Nanobody designs against a Sphingomonas S4 domain protein

The starting design is a 119-residue nanobody (VHH) set against an RNA-binding S4 domain-containing protein from Sphingomonas, possibly just one domain of it. All structures and binding outcomes here are computed, and none is measured.

Target: MADTTLRLDQFLCFARFARTRSIAQALIGEGHIRLDGRAIHKSSAQVKVGSVLGLPVGGQVRVVRVEAIPDRRGPAPEAQACYRDLV

Starting design: EVQLVESGGGLVQPGGSLRLSCAASGFTLDDDLMSWVRQAPGKGLEWVSYIFLRDGFTNYADSVKGRFTISRDNSKNTLYLQMNSLRAEDTASYYCARISFREGGGIVWGQGTLVTVSS

A model of the two together, with the target as the first chain:
Amino acid sequence: MADTTLRLDQFLCFARFARTRSIAQALIGEGHIRLDGRAIHKSSAQVKVGSVLGLPVGGQVRVVRVEAIPDRRGPAPEAQACYRDLV
Amino acid sequence: EVQLVESGGGLVQPGGSLRLSCAASGFTLDDDLMSWVRQAPGKGLEWVSYIFLRDGFTNYADSVKGRFTISRDNSKNTLYLQMNSLRAEDTASYYCARISFREGGGIVWGQGTLVTVSS
């Protein structure tokens, strides 16, 4: 079975880190998102289980490991099951 | 084997300063996320600061901004936390942690060093 991936902008939206995909794209374009330690400006960057995201919001940062790839923007508990906070 | 050993804790008066060290072995400080996390007596873990080692980006908890500085010295393979203007609420065990991007976010913790801020 091939590993499932998802575009970074879709992941941020589906996992409820951004309200809409357009907001996610704006955040990525500003260079505020880190994927595996590197600043990412491409919304199409691929996210997989095991990816580590740095999500600086409001002067704070969340560092999360992706635990599952969501297939929709579901309720908050479903979104929260897709990642684990590392810090 | 990857190991982290913290040192530099102790008893200090309010307003004082301490510098904590975290000596790393088994890996180089070049491409991971390093963090300081603290645990006050009877409380849960609170992240304090982190540094992305590749580009040097740092961030701090609001409670320590302007007072604490995270840094590293790659020649000594050591992470530091400079703590100034210490307050009683900074009393905690301080841990360094390494989060490996190559190992899918695997975490290695140090043993901790105790900081007590008291008159």

Numbering is sequential along each chain, with no antibody scheme. The binder's CDR2 faces a target loop, where F52 and F57 lie against R34, D55 forms a salt bridge with it, and R54 sits beside R38. The binder's L33 and Y50 rest on the target's strand residues V63 and V61. In CDR3, F101 covers the target's D36, G37 and V52, while I99 and I107 meet its L86. Each design edits the baseline, the best design so far.

Design 1. Swapping in D55->K/G105->F is predicted to leave a weaker binder. Lysine replaces the CDR2 salt bridge to the target's R34 with a like charge, and phenylalanine adds bulk where CDR3 only grazes the target's V52 and L86. No reliable pose emerges, and either edit could be responsible.

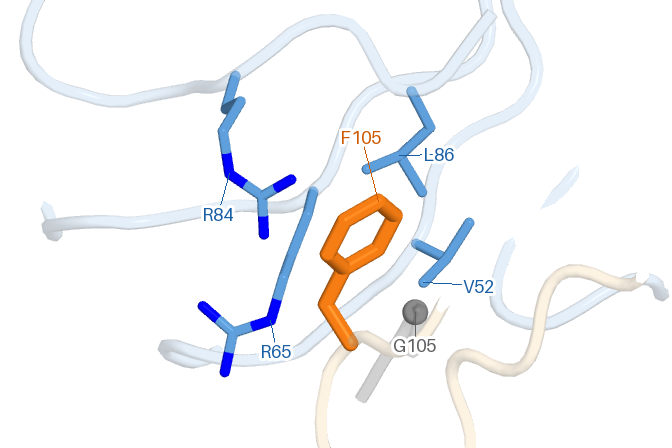
G105->F laid onto the baseline pose near target V52, R65, R84 and L86, with the old side chain gray, the new one orange and target residues blue. Here and below, any dashes link polar atoms that lie close in one sampled model; the text goes by what most predictions agree on, which may be fewer bonds.

Design 2. Predicted binding with I99->V holds about steady. The shorter CDR3 side chain still reaches the target's L86, although the binder's I107 loses that contact. Valine appears to be enough in this pose, but with no gain, I99 stays.

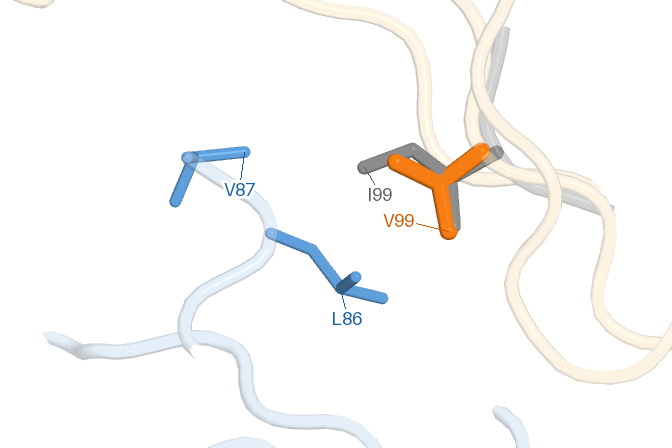
I99->V beside target L86 and V87.

Design 3. Computed binding, given D55->T, drops. Threonine is polar but uncharged, so it cannot keep the salt bridge to the target's R34, and the pose becomes uncertain. This lone edit suggests that the negative charge helps anchor CDR2.

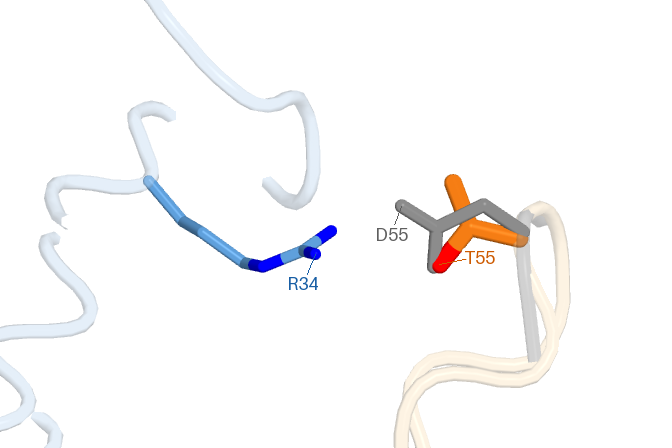
D55->T laid onto the baseline pose beside target R34.

Design 4. With L33->T/D55->F, the binder is expected to bind less tightly. Threonine offers less hydrophobic surface to the target's V63, and phenylalanine removes the charge paired with its R34. The model cannot place the binder with confidence. Losing D55 may be explanation enough, so the cost at position 33 is unknown. The starting design remains the baseline.

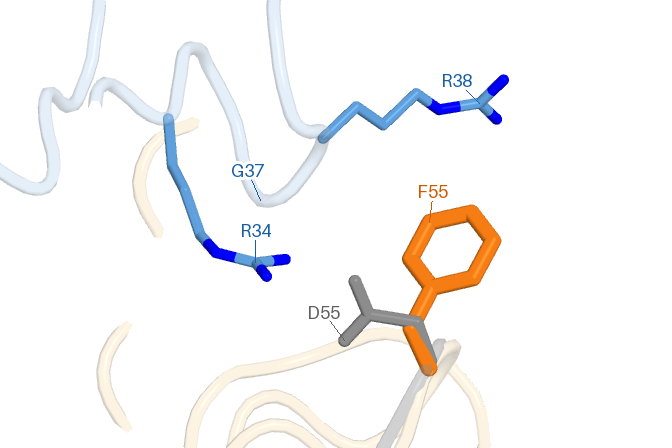
D55->F laid onto the baseline pose near target R34, G37 and R38.

Design 5. Consider G104->Q: relative to the baseline, predicted affinity is raised. This CDR3 position keeps its backbone hydrogen bond to the target's R65 and now also rests against the target's G50. The binder's Y50 gains a hydrogen bond to the backbone of target V61 and contacts with V63 and V87, while the binder's I107 leaves L86. The added side chain may seat the whole interface better. Q104 is carried forward.

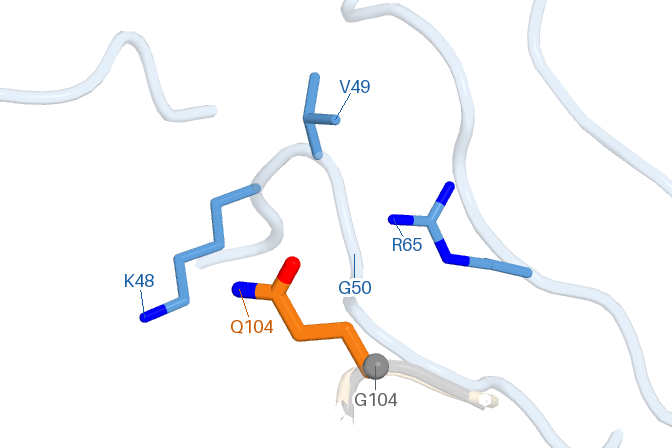
G104->Q near target K48, V49, G50 and R65.

Design 6. On this prediction, L33->A/F52->A would make binding much weaker. L33 covers the target's V63, and F52 spans its R34, G37 and V63. Two alanines probably leave that patch bare, and no dependable pose remains. Their separate costs are unresolved.

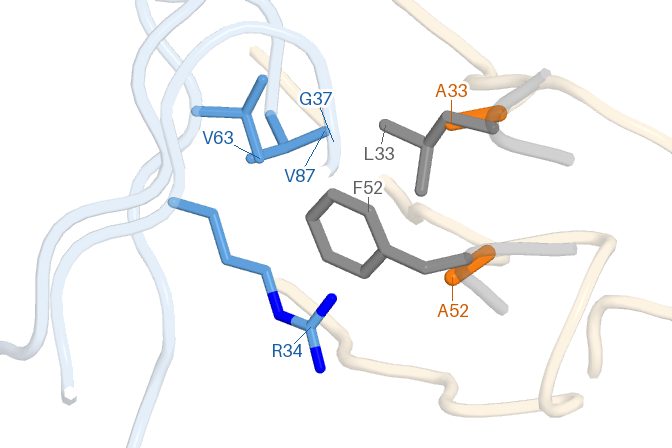
F52->A and L33->A near target R34, G37, V63 and V87.

Design 7. Swapping in R54->G/N59->L is predicted to give a stronger binder. Glycine removes a positive charge beside the target's R38 and makes no lasting contact itself. The binder's N59 only brushes target Q60 and V61, whereas leucine settles against target P56 and G59. The pose shifts: the binder's L33 moves from V63 to V61, its Y50 leaves V63 and V87, and both Y50 and the backbone of framework W47 hydrogen-bond to target Q60. Less repulsion and better hydrophobic cover could each contribute. Both CDR2 edits join the baseline.

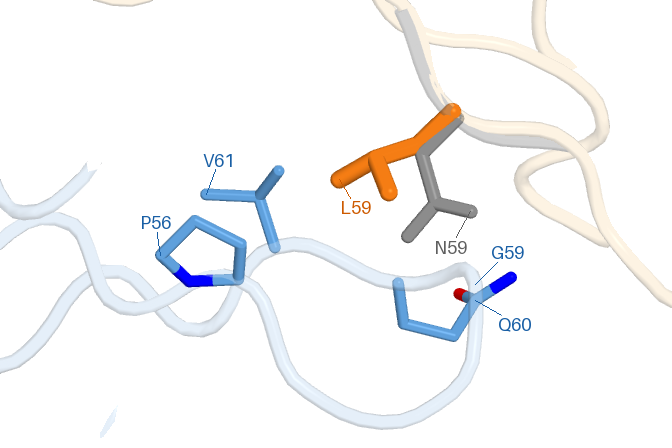
N59->L near target P56, G59, Q60 and V61, with the old binder laid onto the new pose.

Design 8. Modelled binding with I107->V holds roughly level. In CDR3, isoleucine rests on the target's V87, whereas valine only skims L86 and V87. The binder's Y50 also loses its hydrogen bond to the backbone of target V61. Neither contact seems essential, and the baseline is unchanged.

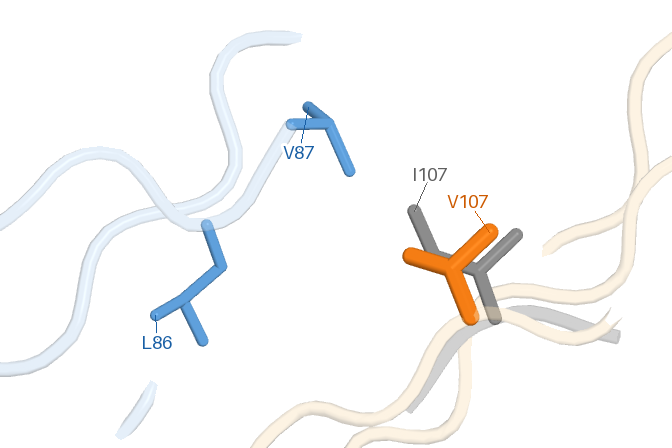
I107->V beside target L86 and V87.

Design 9. Predicted binding, given Y50->K/F52->A/I99->D, drops sharply. Lysine replaces a ring that fits against the target's Q60 and V61, alanine uncovers its R34, P56 and V61, and aspartate brings charge to its V63 and V87. All three plausibly disrupt close packing, and the binder finds no convincing pose.

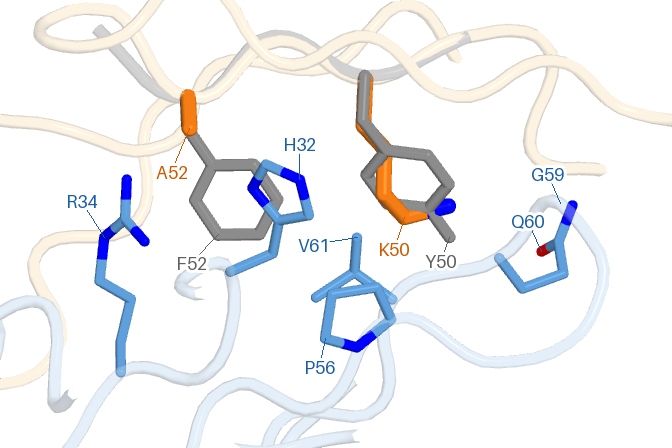
F52->A and Y50->K laid onto the baseline pose near target H32, R34, P56, G59, Q60 and V61.

Design 10. With L33->K/I99->V, the binder is expected to bind far less tightly. Lysine puts a charge against the target's hydrophobic V61, valine shortens the reach to V63 and V87, and the pose is unresolved. Design 2 tolerates V99, which points toward lysine, though that result comes from the earlier pose.

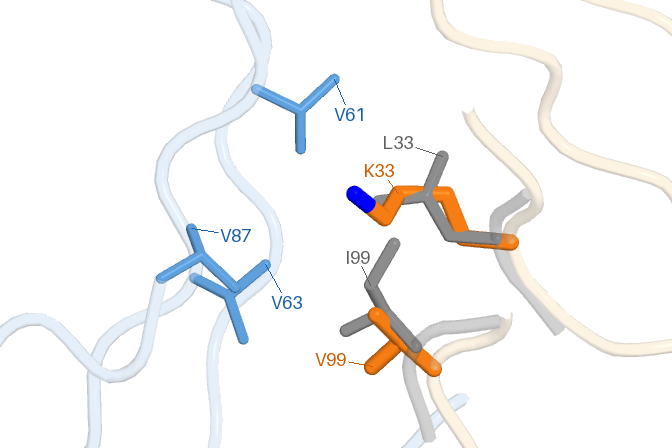
L33->K and I99->V laid onto the baseline pose near target V61, V63 and V87.

Design 11. Consider F52->W/L59->A/I107->M: predicted affinity is greatly lowered. Tryptophan may crowd the space among the target's R34, P56 and V61. Alanine gives up leucine's cover of target P56 and G59, and methionine alters the contact with V87. Without a trustworthy pose, the effects cannot be separated.

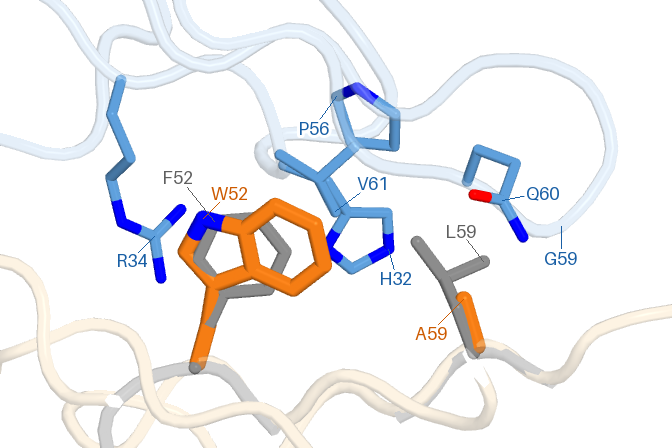
F52->W and L59->A laid onto the baseline pose near target H32, R34, P56, G59, Q60 and V61.

Design 12. On this prediction, F52->E would make binding much weaker. Glutamate might in principle pair with the target's R34, but it replaces a ring that also covers P56 and V61, and the binder loses any clear placement. The position seems to need a fitted hydrophobic surface, consistent with the alanine and tryptophan designs.

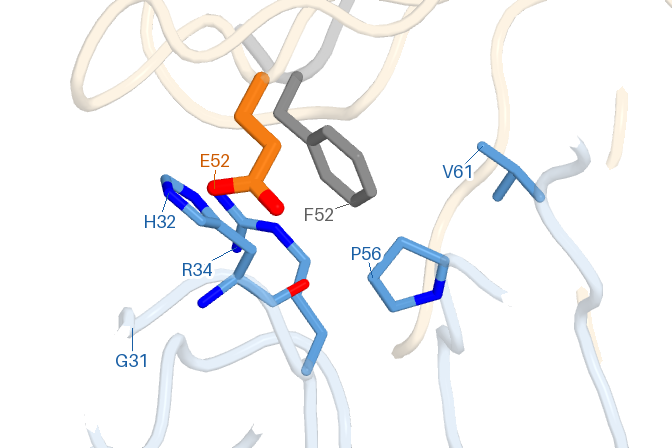
F52->E near target G31, H32, R34, P56 and V61.

Design 13. Swapping in F57->R/L59->N/I99->V is predicted to leave a far weaker binder. F57 lies on the target's H32 and P56, and L59 on its P56 and G59. Polar replacements probably strip the hydrophobic cover around that proline, while valine trims the contact with target V63 and V87. The pose is uncertain, and no edit is isolated.

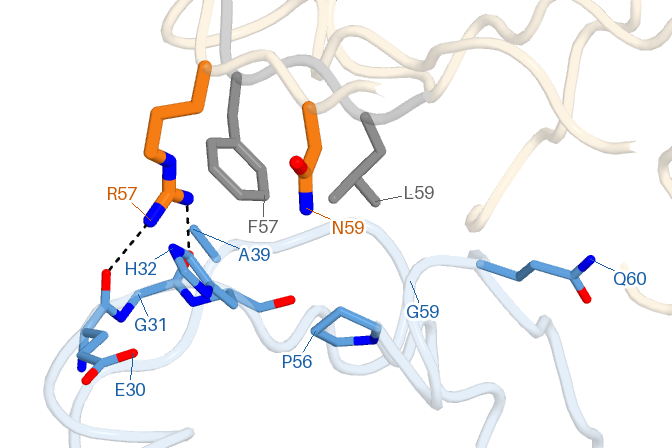
F57->R and L59->N near target E30, G31, H32, A39, P56, G59 and Q60.

Design 14. Computed binding with Y50->D/F57->Y/L59->Q worsens greatly. Aspartate is probably too short to reproduce tyrosine's hydrogen bonds and packing at the target's Q60 and V61. The other edits add polar groups around target P56. No credible pose results, and the loss cannot be assigned to one edit. Design 7 remains the baseline.

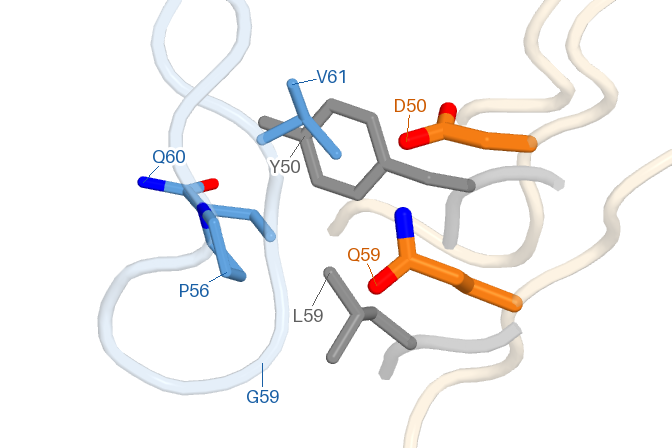
Y50->D and L59->Q near target P56, G59, Q60 and V61.

Design 15. Predicted binding, given D31->N/R102->E/I107->V, rises. In CDR1, N31 grazes the target's G37 just as aspartate does. In CDR3, E102 lightly touches target V52, as arginine does, and also L86, while V107 loses steady contact with the target. The binder's Y50 gives up its hydrogen bond to the backbone of target V61. These contacts do not explain the gain, and V107 alone makes little difference in design 8. All three edits are kept.

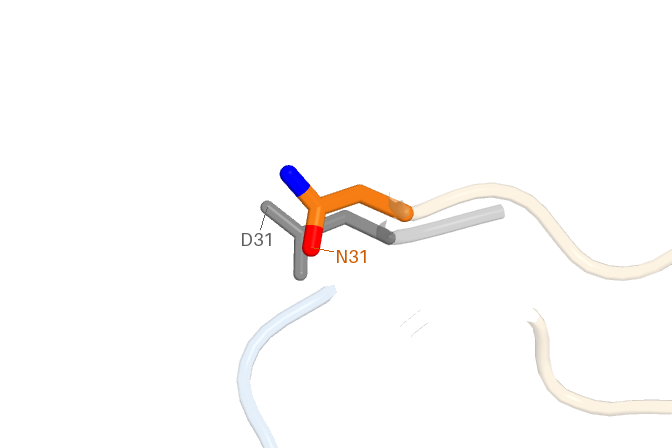
D31->N, with no target residue close enough to be drawn.

Design 16. With L29->F/G106->K, the binder is expected to bind more tightly. Neither position, in CDR1 and CDR3 respectively, has steady target contact before or after. The binder's Q104 gains a hydrogen bond to target R65, while its E103 loses packing and a salt bridge there and its F101 leaves target V52. An indirect effect on loop shape is possible, but the contacts give no clear reason. Both edits enter the baseline.

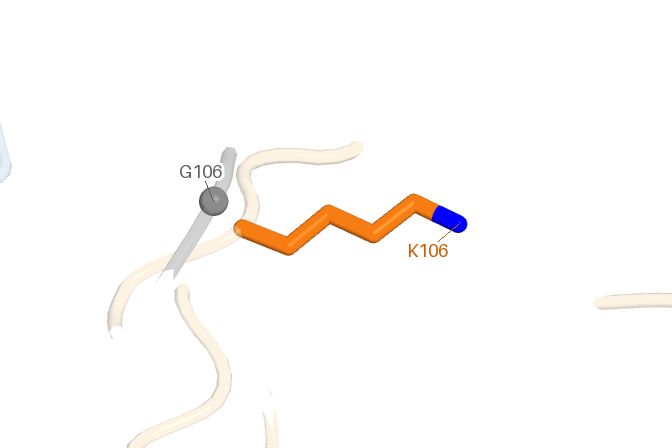
G106->K, with no target residue close enough to be drawn.

Design 17. Consider L59->W/F101->Q: modelled affinity is steeply lowered. F101 now spreads over the target's R34, G37, G54 and V63, a surface that polar glutamine would probably cover poorly. Tryptophan may be too large for leucine's place against target P56 and G59. The pose is unreliable, and either edit could account for that.

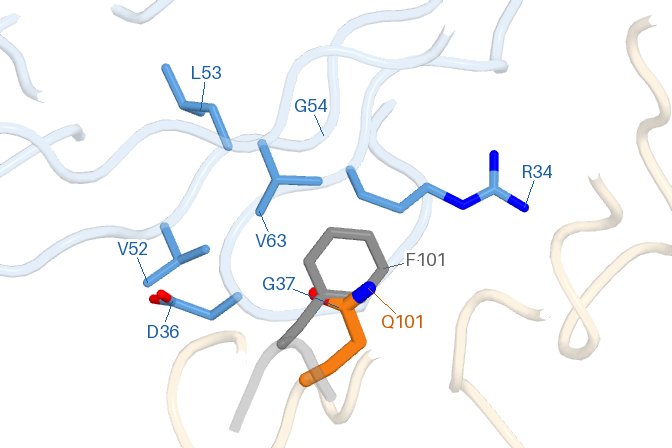
F101->Q laid onto the baseline pose near target R34, D36, G37, V52, L53, G54 and V63.

Design 18. On this prediction, Y50->Q/F101->L would make binding far weaker. Glutamine can hydrogen-bond but lacks the ring lying on the target's Q60 and V61. Leucine stays hydrophobic but lacks a flat face for target R34, G37, G54 and V63. No firm pose appears, suggesting that at least one of the rings matters.

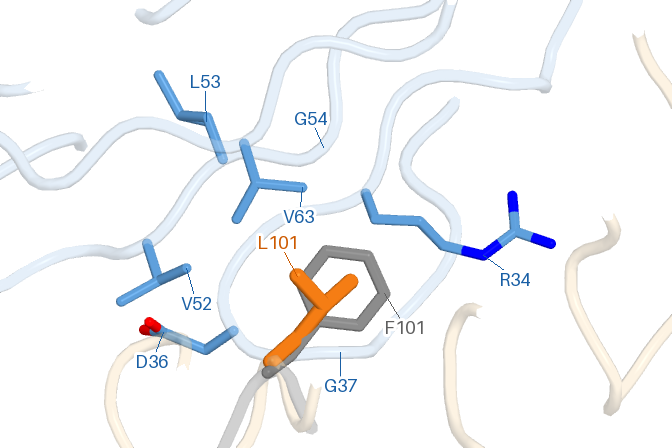
F101->L near target R34, D36, G37, V52, L53, G54 and V63.

Design 19. Swapping in N31->V/F101->N/Q104->T is predicted to leave a much weaker binder. Position 31 hardly meets the target's G37, but asparagine removes the broad F101 contact, and threonine may fall short of glutamine's hydrogen bond to target R65. The binder has no settled pose. Losing F101 is a plausible cause shared with designs 17 and 18, though it is never tested alone.

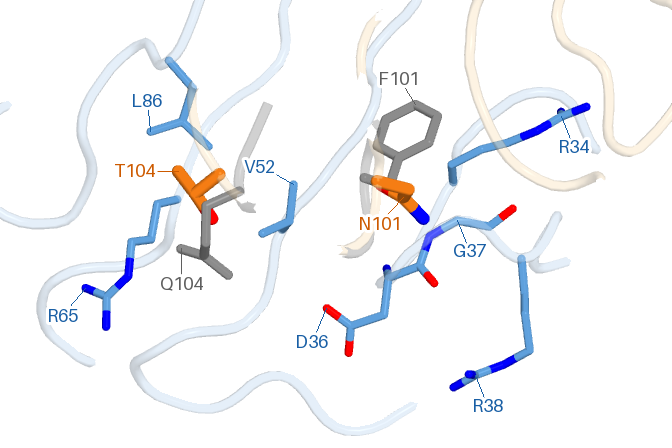
F101->N and Q104->T laid onto the baseline pose near target R34, D36, G37, R38, V52, R65 and L86.

The best design overall is design 16, which carries L29->F/D31->N/R54->G/N59->L/R102->E/G104->Q/G106->K/I107->V. It has a confidently modelled interface and is predicted to bind far better than the starting design.

Final design: EVQLVESGGGLVQPGGSLRLSCAASGFTFDNDLMSWVRQAPGKGLEWVSYIFLGDGFTLYADSVKGRFTISRDNSKNTLYLQMNSLRAEDTASYYCARISFEEQGKVVWGQGTLVTVSS

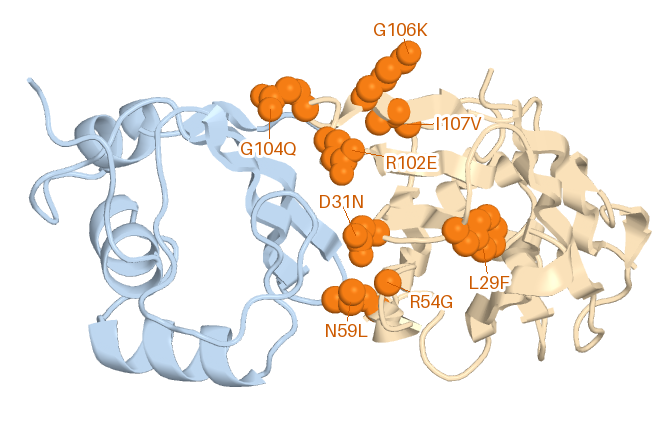
The final complex, with the target pale blue, the binder pale orange and side chains that differ from the start as orange spheres.

The predictions favor a binder that covers the target's strands and adjoining loops with fitted hydrophobic side chains. The binder's F52 spans target R34, P56 and V61, its F57 and L59 flank P56, and its F101 lies across R34, G37, G54 and V63. The binder's L33 covers target V61, and its I99 and W47 meet V87. Around these contacts, the predictions favor aspartate at 55 for the target's R34, tyrosine at 50 for its Q60 and V61, and glutamine at 104 for its R65.

They disfavor removing the negative charge at binder position 55 and replacing F52 with an acid, both tested alone. Evidence from combined edits also argues against charge at 33, alanine or tryptophan at 52 and 59, loss of the rings at 50, 57 and 101, and a positive charge beside the target's R38. Binder position 107 tolerates a shorter side chain, and the gains that come with edits outside the main contacts remain unexplained.